Designing a minibinder against a bacterial HpcH/HpaI aldolase

The site on this bacterial HpcH/HpaI aldolase/citrate lyase family protein mixes exposed hydrophobic side chains with lysines, arginines and polar loops. A binder has to bury the greasy surface while leaving the nearby charges either solvated or paired.

Target sequence: MAIDLMYITNRPEIARIAEKADVDRIFIDMEYIGKGLRQGGMDTVQNHHTIDDIRTIRKCVTKSKIQVRINPIHEAIYDYFDTEDEVHAAVDAGADVLMLPMYRTVADVERFVKAVNGKATTLLLAETIEAADIMQEVVKITEVDEIHLGLNDMHLAKGMKFMFELLADGTVDELCNIIKPSGKKYGFGGIARLGYGTLPAEKIIMDHYRIGSTMAILSRSFCNVDKIEHIDEIRDIFTCEVARIREAEKEYAKFSMEDFDANHQAVIKLVNQIKSTL

Starting minibinder, 71 residues: EELTEEEIEQIEALEAQLRQFVEEYDDDDDDDYTEESIVAQLVLAVLFNEDVDVSNAMIAVLLQRARELRQ

Here is the predicted structure of the unmutated complex.
Amino acid sequence: MAIDLMYITNRPEIARIAEKADVDRIFIDMEYIGKGLRQGGMDTVQNHHTIDDIRTIRKCVTKSKIQVRINPIHEAIYDYFDTEDEVHAAVDAGADVLMLPMYRTVADVERFVKAVNGKATTLLLAETIEAADIMQEVVKITEVDEIHLGLNDMHLAKGMKFMFELLADGTVDELCNIIKPSGKKYGFGGIARLGYGTLPAEKIIMDHYRIGSTMAILSRSFCNVDKIEHIDEIRDIFTCEVARIREAEKEYAKFSMEDFDANHQAVIKLVNQIKSTL
Amino acid sequence: EELTEEEIEQIEALEAQLRQFVEEYDDDDDDDYTEESIVAQLVLAVLFNEDVDVSNAMIAVLLQRARELRQ
């Protein structure tokens, strides 16, 4: 049960390296509407990838899927097209998977899947309290193919101090257990910072295996391509670190549920200790 | 919060690793965010890597060290 690994980039040379290293999805992020307000208006890096970036990446990757995060459901604004036109443009440019962020209602989801009209894989990013609340209804929508739990935005919405509280308090388990009977593919969160930034990747990947999650986002700190001067170093990081993940997965395929449960309890213990001390 | 001599020695070892993780942390990660979340994540990563039993007092010290190192 290999985990689909997703990496955000609009740079063709990085996309080619990631694909060769066996990264499953190149992730183009077009979301910008409302994002600054949601993150407190802080001066943070926001990916302002474009439809043209999809075309560019389409030309250089063939094995990896192109996954595109569109904007939340919206009407035409400020010379930017509405959701339907955005979806159609992304599909026409070569998107394989479309990800809908910040949805809150069943109607949001229905509008999205209707716009996609079977022309791409539909992926919901459940990252709001409302999205969690309607999960039982959403899993019944046949045209929804995949669901990813966005822990960063969800923990902020819940007023939590750090996103792994959602793993420790049973929220991730509850939501994944609602999705699992539907047969839809699901995933959660991202992989932590490198130092051992793919670590506690072993601990987190084991938790993915415990719950049947098959998607995870490689964070910018997995390989920060903007802070590494030499392309050969970037290539070595992707090649080596993705291979380490794949080798670990071969071992996890042999693990018992008892092994996964023990790992989960260790994660809960440390998360709760840190939470109580913050 | 009074630490034992053994806990102080453990803190010193863990602090060396924490410095490395803080130095390597990429503040430009647009999916990770609040300073509290970053500090919590860094301490979590160190503790998972070392696989040691730690007291709440030790965690408080590590969190404070991480905050100081990030200034």

All structures and binding outcomes here are computed, and none has been measured. Each candidate is made from the template, meaning the best design so far. Changes are always in the binder, and target residues are identified as such.

1. The E24P, L63S candidate is predicted to bind far worse than the template, and cannot be placed reliably on the target. In the template, L63 in helix 3 lies against target T277 and L278, while E24 in helix 1 has no steady partner. Serine gives up hydrophobic surface and proline may distort the helix, so either could be responsible.

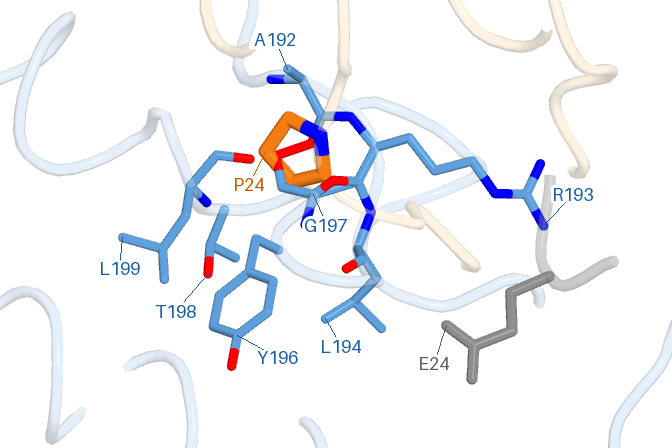
E24P overlaid on the template's pose near target R193 and Y196, with the old side chain gray, the new one orange and target residues blue. In every panel, a dashed line is a polar contact in that particular model; the description keeps to bonds found in a majority of the models.

2. With L44V and A60R, the candidate is a worse predicted binder than the template. L44 in helix 2 reaches target F164, L270, V271 and I274; the shorter valine keeps only F164 and I274. In helix 3, R60 rests on target T277, which alanine only grazed, and binder N56 joins it. These additions plausibly fail to repay the lost hydrophobic packing.

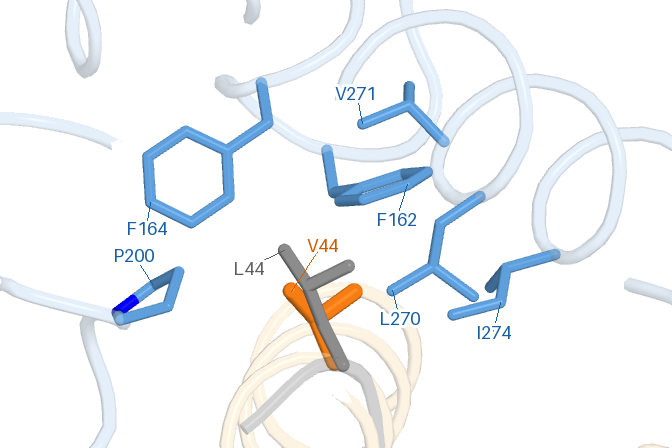
L44V among target F164, L270, V271 and I274.

3. For E24V, D26W, E36Y and L44S together, modelled binding is far weaker, and no dependable pose emerges. Beforehand, D26 hydrogen-bonds to target N224 and pairs with target K227, E36 pairs with target K161, and L44 fills the hydrophobic patch. Removing those charges while making position 44 polar leaves several possible causes.

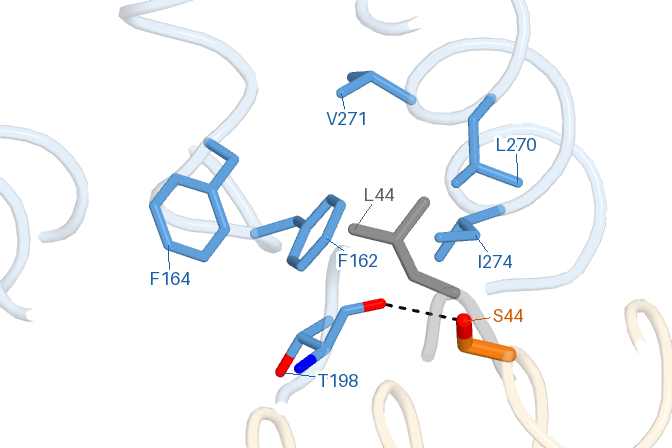
L44S beside target F162, F164, L270 and I274.

4. With D30Y, the binder is predicted to hold the target about as tightly, and the template stays. The loop aspartate touches target V45 and forms a salt bridge with target R220. Tyrosine lies against that arginine instead, while binder D29 loses its contact there. This particular salt bridge seems replaceable.

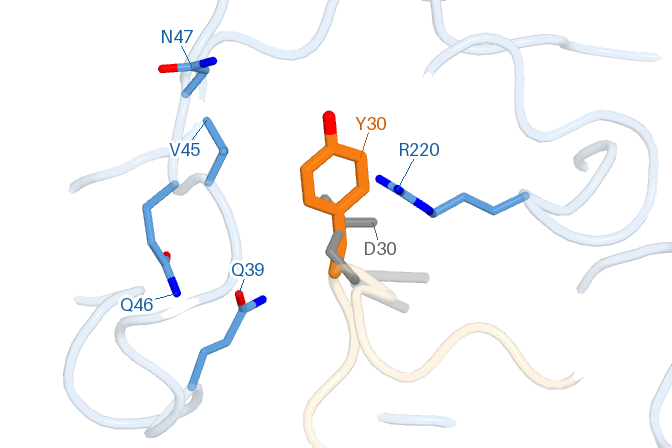
D30Y near target V45 and R220.

5. Next come D31E and A45G: this candidate is computed to bind better and becomes the template. D31 only brushes target R69 and N152, and E31 has no steady contact in this model. G45 grazes target G197 as well as P200, while binder Q41 gains packing against target M163 and T198, and binder E36 against target K161. Losing a methyl group may let helix 2 settle closer, although neither change is tested alone.

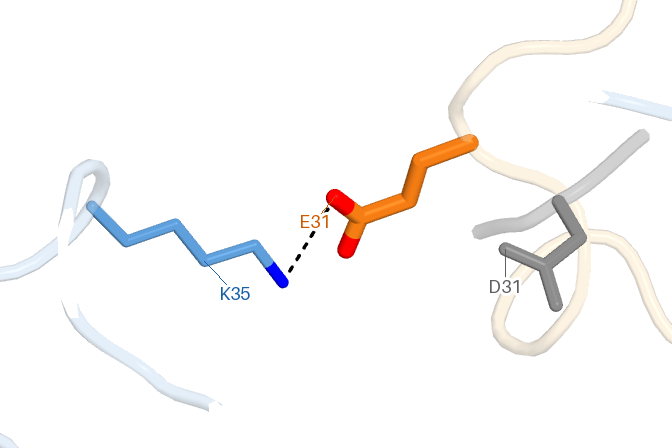
D31E near target K35, with the old binder overlaid on the new pose.

6. The F48L candidate is predicted to bind better, and it is carried forward. Both side chains, on helix 2, meet target P200, K203, V267 and L270, so the contacts do not explain the gain. The smaller, more flexible leucine may simply fit this hydrophobic surface more comfortably.

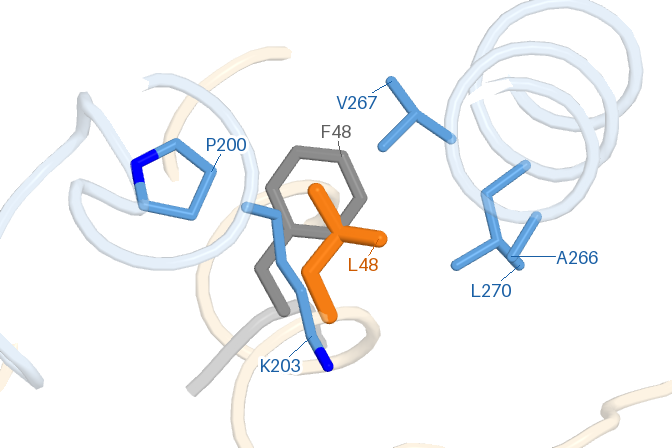
F48L against target P200, K203, V267 and L270.

7. L44P with G45A gives a far worse predicted binder than the template, with no reliable placement. Proline takes away the leucine that covers target F164, L270, V271 and I274, and removes a backbone hydrogen-bond donor from helix 2. It is the likelier culprit, since earlier templates dock with alanine at 45.

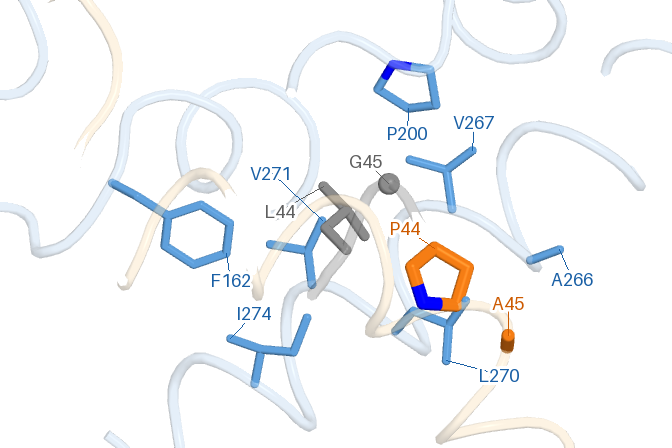
L44P and G45A overlaid on the template's pose near target P200, L270, V271 and I274.

8. For D32G, modelled binding is about as strong as the template's, and the change is not kept. The aspartate rests against target Q39, whereas glycine only skims target N152, to which binder E31 gains a backbone hydrogen bond. The loop appears to trade one modest contact for another.

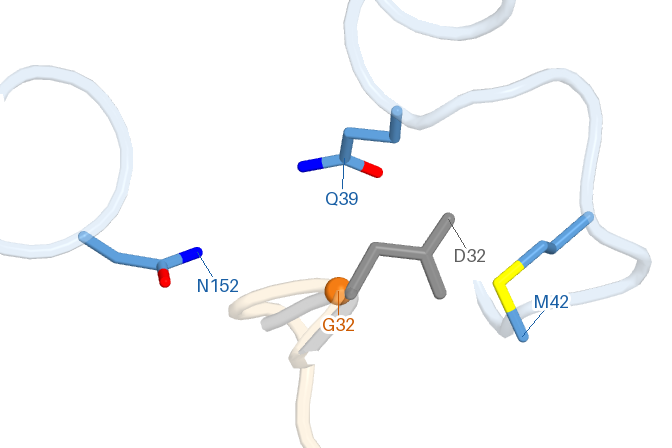
D32G near target Q39, M42 and N152.

9. With D32K, E36W, S37Q and L48D, the binder is expected to bind far less tightly, and its pose is uncertain. In the template, D32, E36 and S37 touch target Q39, L278 and F162 respectively, and L48 covers target P200, V267 and L270. Burying a carboxylate at 48 should be costly, but added bulk at 36 and 37 or the reversed charge at 32 could also contribute.

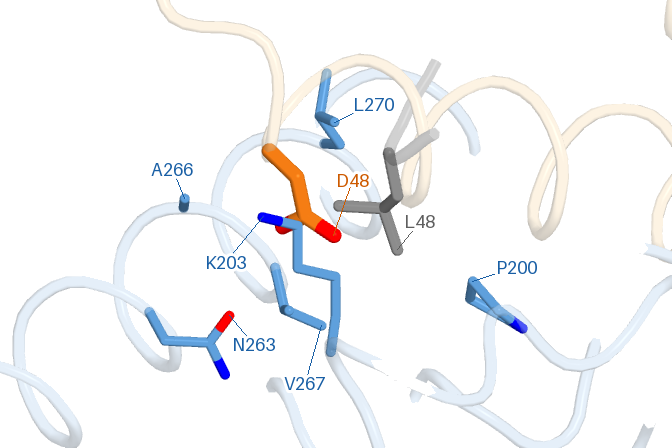
L48D overlaid on the template's pose beside target P200, K203, V267 and L270.

10. Now take D29Y and S55H: predicted binding is far worse, without a trustworthy pose. D29 lies against target R220, where a negative charge is a natural partner, and S55 just reaches target Q273. Losing that charge or crowding either loop with a ring could explain the result.

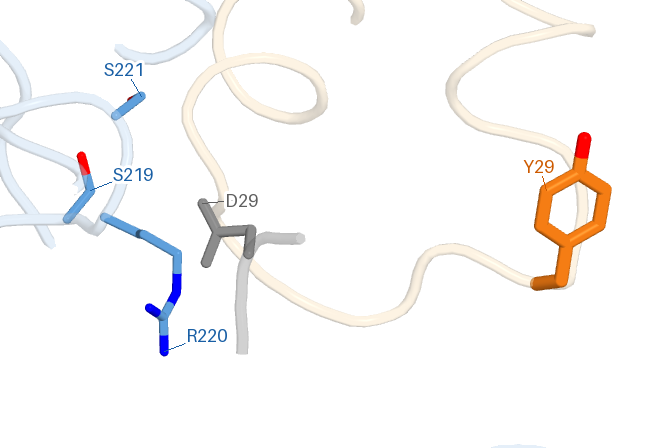
D29Y overlaid on the template's pose beside target S219, R220 and S221.

11. The A40D, L48I, D53S, S55N candidate is computed to bind far worse and finds no convincing position. A40 nestles against target F162 and L278, an unfriendly setting for aspartate, and serine cannot keep the salt bridge from D53 to target K269. Isoleucine also reshapes the hydrophobic contact at 48. The individual costs cannot be separated.

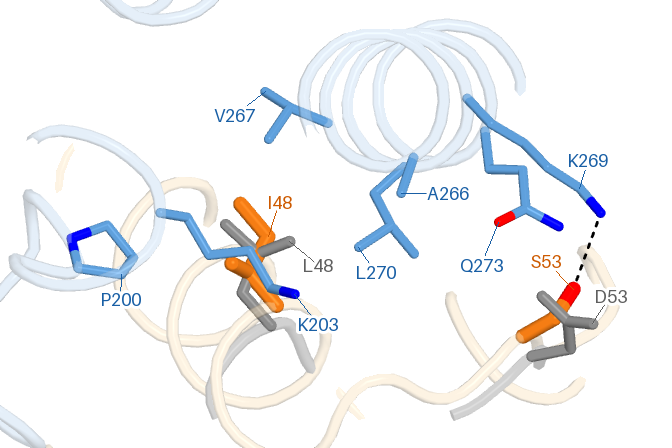
L48I and D53S near target P200, V267, K269 and L270.

12. F21G with L63F makes a worse predicted binder than the template. The F21 ring lies on target G195 and Y196, while glycine offers only a backbone hydrogen bond to G195. F63 adds target I274 to T277 and L278, but binder L44 loses target L270 and binder L48 loses target P200. Both the missing ring and a shift in helix 2 packing may contribute.

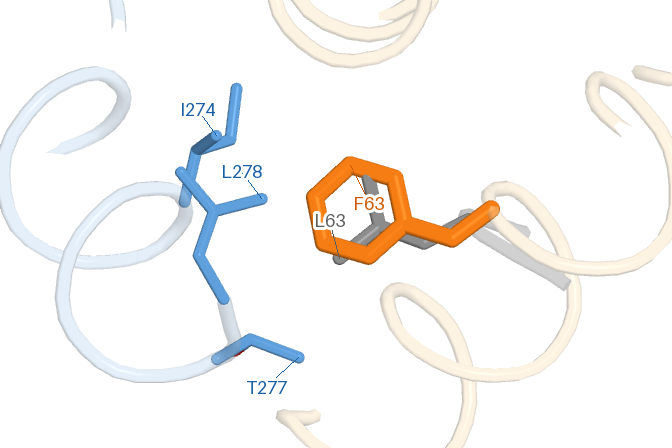
L63F against target I274, T277 and L278.

13. For E31S and Q41L, modelled binding is about as strong as before, so the template stands. Position 31 switches its hydrogen bond from target N152 to Q39, and position 41 keeps target F164 but lets go of F162 and T198. Binder E36, S37 and L48 also lose contacts. Meanwhile, binder D29 gains target S219 and hydrogen bonds to the backbone of target R220 and S221, perhaps offsetting those losses.

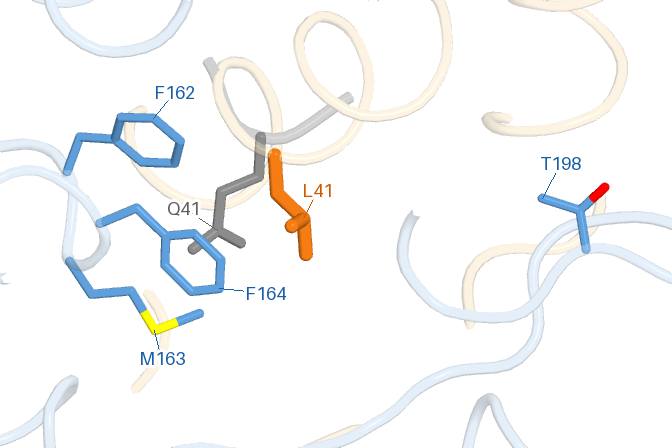
Q41L among target F162, M163, F164 and T198.

14. With D28E, D32G, Y33Q and V52A, the binder is predicted to bind more tightly, and the changes are kept. The longer E28 moves its salt bridge from target K227 to R220 and touches target V45. Q33 meets target H155 in place of N152 and M163, G32 loosens its contact with target Q39, and position 52 still only grazes target L270. Binder D29 gains the same contacts as in candidate 13, while E36 leaves target L278. Since D32G alone makes little difference, the gain probably needs the other changes, perhaps through a reorganized loop around target R220.

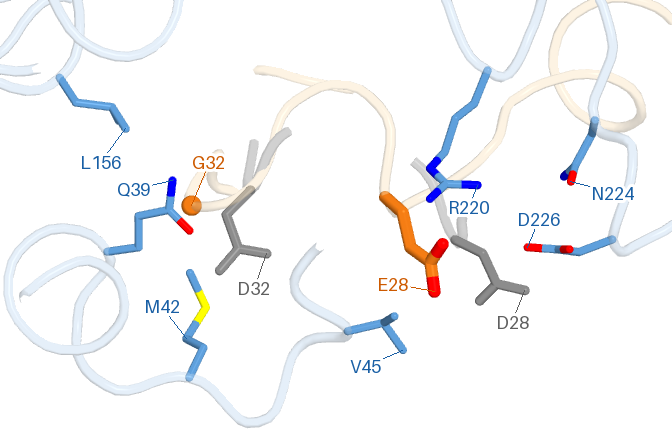
D32G and D28E near target Q39, V45, L156 and R220.

Candidate 14 is the best design overall and is predicted to bind far better than the start, with a confidently modelled interface. It carries D28E, D31E, D32G, Y33Q, A45G, F48L and V52A.

Final sequence: EELTEEEIEQIEALEAQLRQFVEEYDDEDDEGQTEESIVAQLVLGVLLNEDADVSNAMIAVLLQRARELRQ

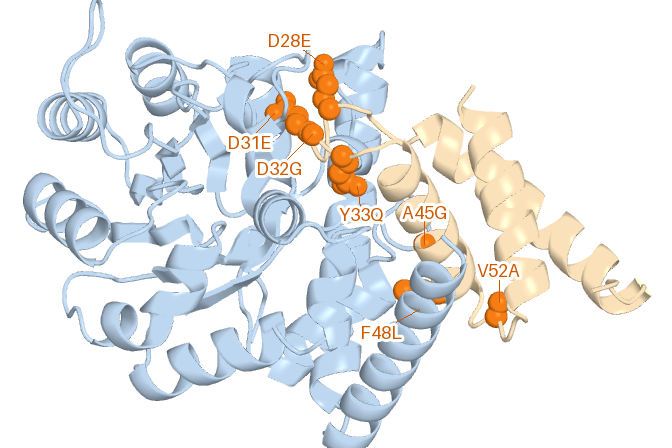
The final complex, with the target pale blue, the binder pale orange and side chains that differ from the start as orange spheres.

The predictions favor a hydrophobic face on helix 2: leucine at 44 against target F164, L270, V271 and I274, and leucine rather than phenylalanine at 48 against target P200 and V267. The best model surrounds these with small residues at 40 and 45 and glutamine at 41. On the flanks, binder F21 covers target Y196, while I59 and L63 lie along the target's C-terminal end around T277.

They also favor acidic side chains facing the target's basic ones, with E28 and D29 at target R220, E24 at target R193, D51 at target K203 and D53 at target K269. Loop positions 30 to 32 tolerate some variation. The changes to avoid, though each is seen only in combination, are shortening L44 or replacing it with proline, putting charge at 40 or 48, stripping hydrophobic bulk from 21 or 63, and exchanging the acids at 26 or 29 for aromatic rings.